A nanobody against a bacterial VRR-NUC domain protein

The surface that this nanobody covers on its target, a bacterial VRR-NUC domain protein, is almost entirely helical. A stretch near the amino terminus offers mostly polar and basic side chains, while one near the carboxyl terminus offers small residues, leucines and a glutamate.

Target sequence: MEEQKLEQTFKRAVLNHGGLALKLITPGYAGIPDRLAILPGGRVAFVEMKRPGGKPRPLQVKRHEQLRQLGCDVAVIDSNERLGAWLAERWLL

Starting nanobody: QVQLQESGGGLVQAGGSLRLSCAVSGIISNDYFMYWYRQAPGKQRELVAIIAPDGRTYYADSAKGRFTISRDNTKNTVYLQMDNLKPEDTAVYYCNAFNSDGSYWGQGTQVTVSS

The structures and binding effects described here, however plausible, are predictions and have not been measured. Numbering runs sequentially along each chain and follows no antibody scheme.

At the start, the binder's CDR3 lies against target K5, T9, R12, A13 and N16, and its CDR2 against the stretch from target N80 to L92, with CDR1 spanning the two. Each candidate is made from the best design so far, and its substitutions are kept only if it improves on that design.

The first candidate carries S29→D, at a CDR1 serine with no steady target contact. With this substitution applied, binding is predicted to be enhanced, and D29 is carried forward. The aspartate finds no steady partner either, although binder F33 gains packing against target L87. The contacts leave the gain largely unexplained, but longer-range attraction to the target's basic residues may contribute.

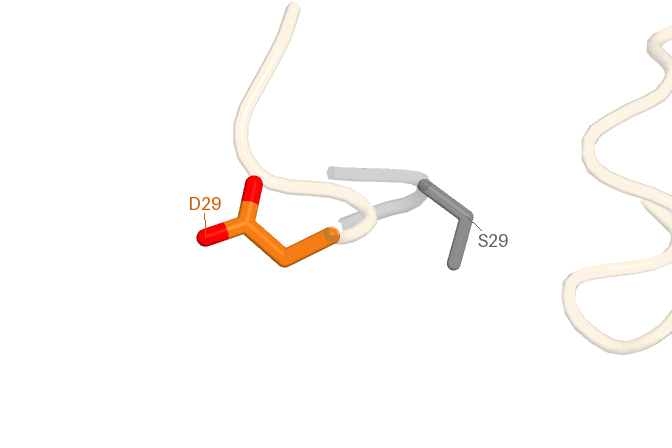
S29→D is shown with the old binder laid onto the new pose, the old side chain gray and the new one orange; target residues, blue in close-ups, are too distant to be drawn. Here and below, any dashes link polar atoms that lie close in one sampled model; some don't hold up in repeat predictions, and the text doesn't count them.

N99→D alters a CDR3 asparagine that grazes target T9 and R12. Set against the best design so far, this variant is modelled as a far weaker binder. D99 brushes only R12, and the hydrogen bond to target H17 passes from binder Y35 to binder Y37, which suggests an unfavorable shift in how the nanobody sits.

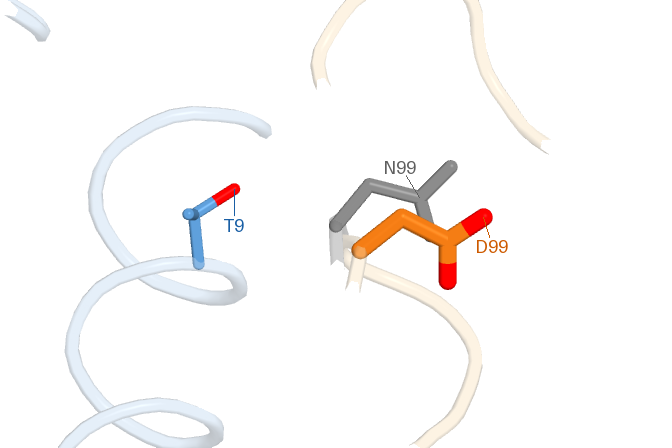
N99→D is shown with target T9.

P53→L + G102→E replaces a CDR2 proline resting against target N80 and a CDR3 glycine in slight contact with target R12. With both changes, affinity is expected to fall sharply. No reliable bound arrangement emerges, and the effects of the two substitutions cannot be separated here.

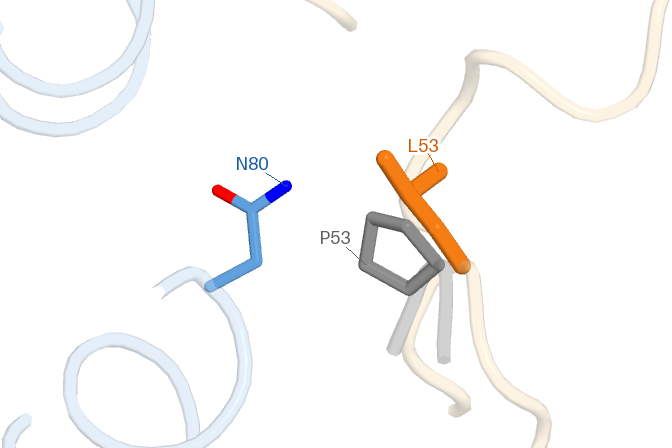
P53→L is shown with target N80.

R56→G removes a CDR2 side chain that lies against target E81 and forms a salt bridge with it. For predicted binding, the substitution is highly detrimental. The nanobody can no longer be placed with confidence. A likely reason is that the arginine offsets repulsion between binder D54 and target E81, and glycine may also loosen the loop.

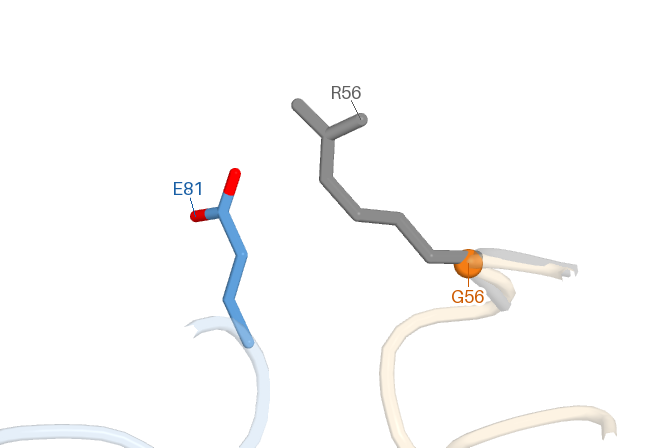
R56→G is laid onto the earlier design's pose, with target E81.

P53→K + R56→K puts lysines at the positions that meet target N80 and E81. With this pair applied, computed binding is greatly reduced, and the geometry of the complex is uncertain. Positive charge in CDR2 is apparently not enough, though the cost could lie with either substitution.

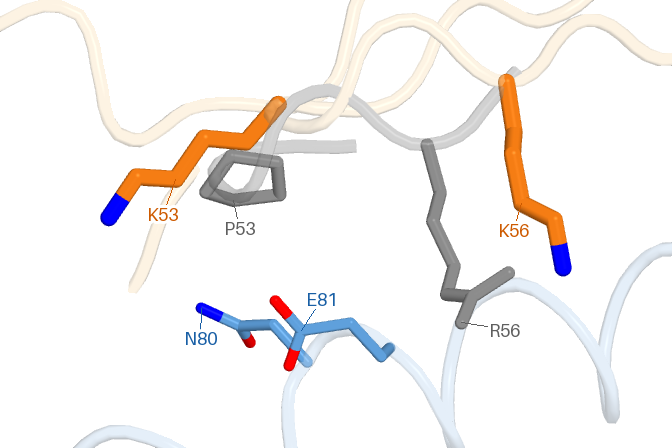
P53→K + R56→K is shown with target N80 and E81.

P53→Q + R56→Q offers neutral amides to the same target residues, N80 and E81. The variant is predicted to be a much weaker binder than the best design so far, with no well-defined placement. Glutamine can form hydrogen bonds, but it supplies neither proline's rigidity nor arginine's charge, and either loss may matter.

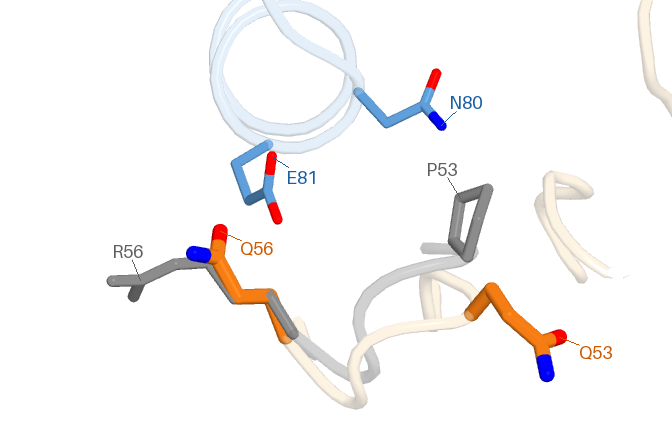
P53→Q + R56→Q is shown with target N80 and E81.

P53→I + R56→G places a branched hydrophobe where proline meets target N80 and removes the arginine paired with target E81. In this event, modelled affinity drops steeply, and no dependable complex results. Since R56→G does similar harm alone, the candidate shows only that isoleucine fails to rescue it.

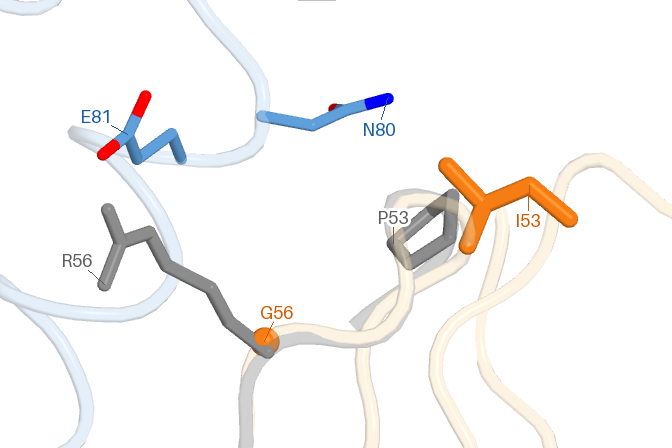
P53→I + R56→G is laid onto the earlier design's pose, with target N80 and E81.

F33→G deletes a CDR1 ring nestled among target T9, N80, L83, G84 and L87. For binding, this is predicted to be severely detrimental, and the nanobody has no settled position. The ring probably fills the space between the two helical stretches, burying nonpolar surface that glycine cannot cover.

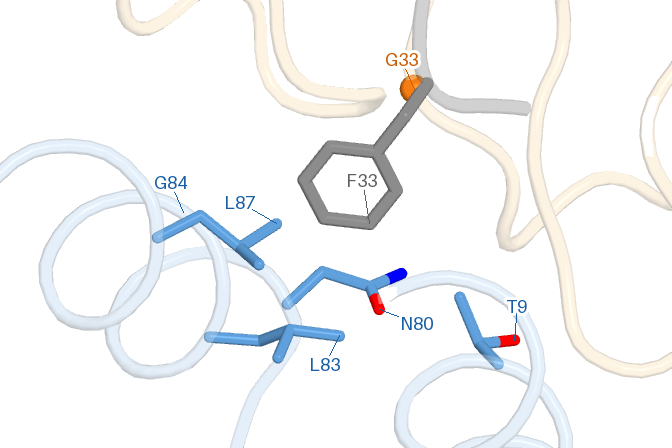
F33→G is laid onto the earlier design's pose, with target T9, N80, L83, G84 and L87.

G102→S adds a small polar side chain to the glycine that skims target R12. With serine in place, binding is expected to be much reduced. S102 still only skims R12, while binder F33 loses its packing against target L87. The CDR3 loop may need a backbone conformation that glycine adopts more easily than other residues.

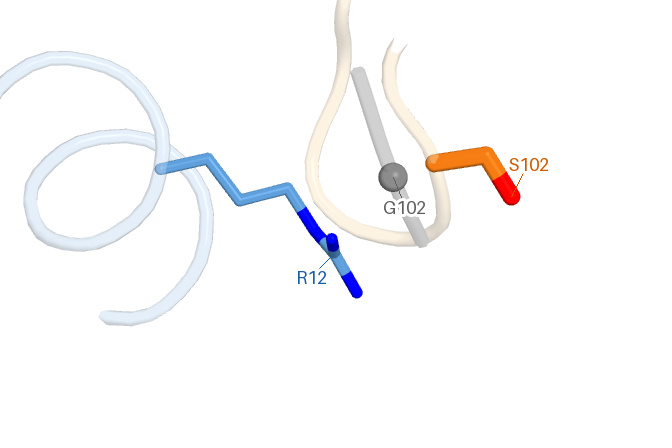
G102→S is shown with target R12.

D31→Y + Y35→N changes two CDR1 residues: D31 lightly touches target K5 and N80, and Y35 both leans on target H17 and hydrogen-bonds to it. Against the best design so far, the variant is computed to be a far weaker binder. Neither new residue holds a steady contact, and binder F33 parts from target L87. Asparagine is probably too short to reach H17, but removing a negative charge near K5 may also contribute.

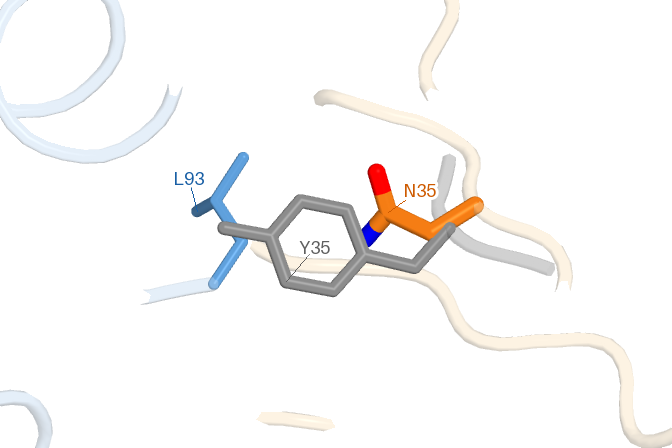
Y35→N is shown with target L93, the old binder laid onto the new pose.

F98→I + S100→T alters CDR3, where F98 covers target T9 and A13, and S100 rests against target K5 and makes backbone hydrogen bonds to target T9 and R12. With these substitutions, affinity is predicted to decrease greatly. No trustworthy arrangement is found. The β-branched side chains may distort the loop, or the flat aromatic face may be missed.

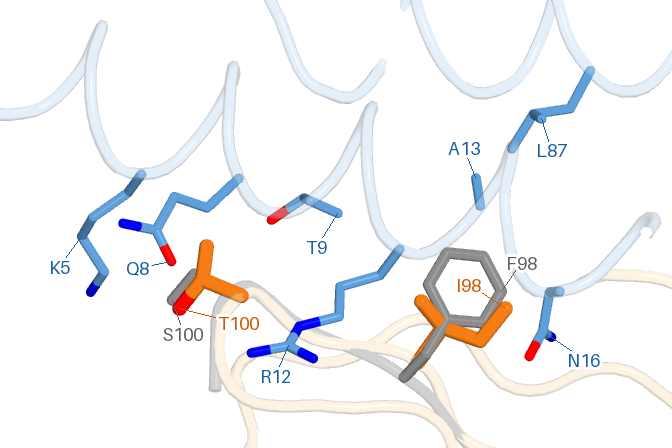
F98→I + S100→T is laid onto the earlier design's pose, with target residues including K5, T9, R12 and A13.

G102→Y installs an aromatic ring at the glycine bordering target R12. For modelled binding, it is strongly detrimental. Y102 makes only glancing contact with R12. Binder Y37 now meets target H17, but binder Y35 loses its hydrogen bond there and binder F33 loses target L87, suggesting a disturbance that spreads beyond the loop.

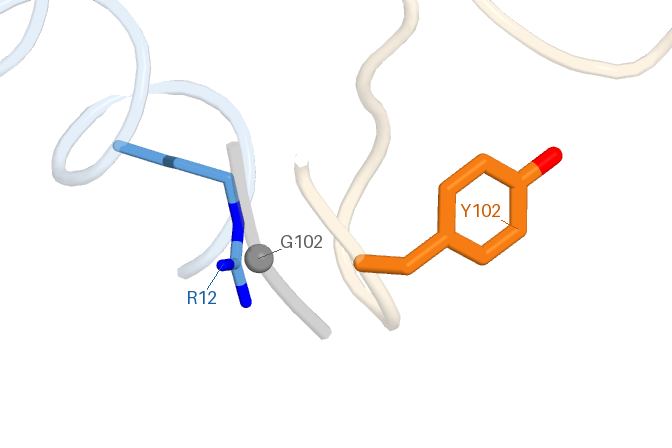
G102→Y is shown with target R12.

P53→T changes only the proline lying against target N80. With threonine in place, predicted binding is greatly reduced, and the bound orientation is unresolved. Replacing this proline is thus costly even with binder R56 intact, perhaps because its ring both fits against N80 and holds CDR2 in shape.

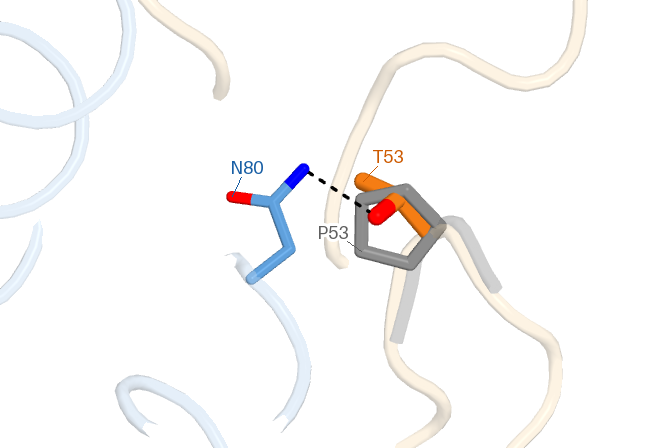
P53→T is shown with target N80.

G102→L brings an aliphatic side chain to the glycine at the edge of target R12. The variant is expected to be a much weaker binder than the best design so far, and it cannot be positioned reliably. Small polar, aromatic and aliphatic replacements all fare badly, which points to backbone geometry or limited room as the constraint.

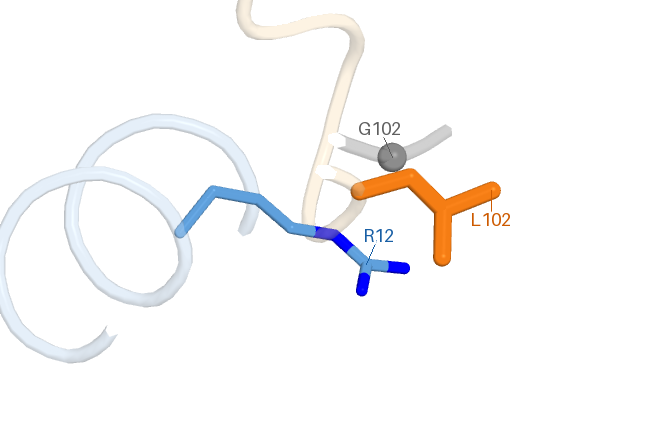
G102→L is laid onto the earlier design's pose, with target R12.

D54→S replaces a CDR2 aspartate lying near the like charge of target E81. With this change, affinity is predicted to increase, and S54 joins D29 in the best design so far. Serine makes no steady target contact, so the gain most likely comes from relieving repulsion between carboxylates.

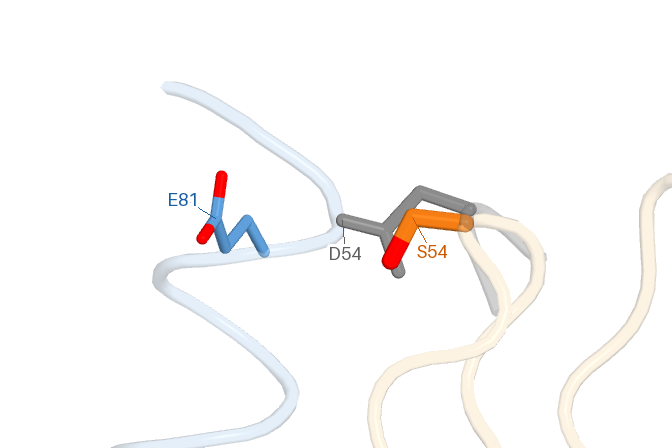
D54→S is shown with target E81.

A52→T + N99→D changes a CDR2 alanine without steady target contact and the asparagine that grazes target T9 and R12. For computed binding, the pair is beneficial, and both substitutions are kept. T52 lightly touches target N80 and G84, D99 retains the slight contacts with T9 and R12, and binder F33 gives up its packing against G84. N99→D alone was very unfavorable earlier, so its effect may depend on T52 or S54. Since A52→T is never tested alone, neither member of the pair can take the credit.

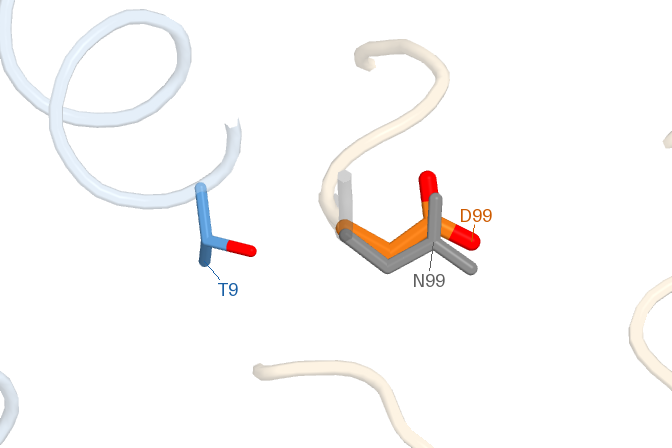
N99→D is shown beside target T9.

The best design overall carries S29→D + A52→T + D54→S + N99→D. It has a confidently modelled interface and is predicted to bind far better than the starting nanobody.

Final nanobody: QVQLQESGGGLVQAGGSLRLSCAVSGIIDNDYFMYWYRQAPGKQRELVAIITPSGRTYYADSAKGRFTISRDNTKNTVYLQMDNLKPEDTAVYYCNAFDSDGSYWGQGTQVTVSS

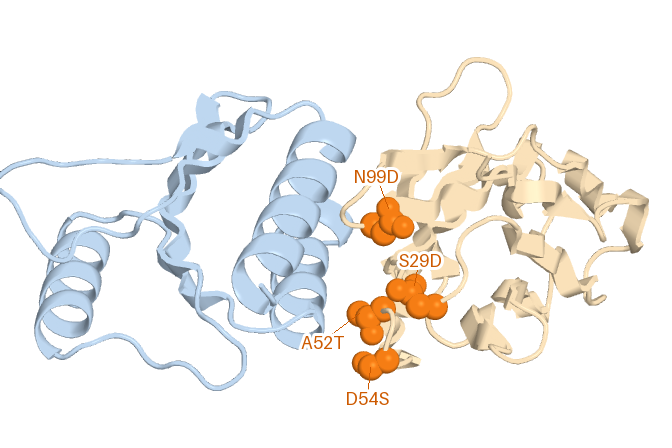
The whole final complex is shown with the target pale blue, the binder pale orange and the side chains that differ from the start as orange spheres.

Against this target, the predictions favor an aromatic binder core: F33 between the helical stretches, Y35 against target H17, and F98 over target T9 and A13, although only F33 is tested alone. Binder L47, I50 and Y58 cover the largely nonpolar stretch from target G84 to L92. On the polar side, binder N96 and S103 hydrogen-bond to target N16, and binder S100 and D101 make backbone hydrogen bonds to target R12.

The predictions also favor matching the local charge. In the final model, binder D29 and D31 form salt bridges with target K5, whereas binder position 54, near target E81, does better as a neutral serine. Binder R56 appears worth keeping, although its salt bridge is not among the final contacts. The changes to avoid are placing an acid beside target E81, stripping away the aromatic core, and replacing binder P53 or G102, whose modest contacts probably understate their role in shaping the loops.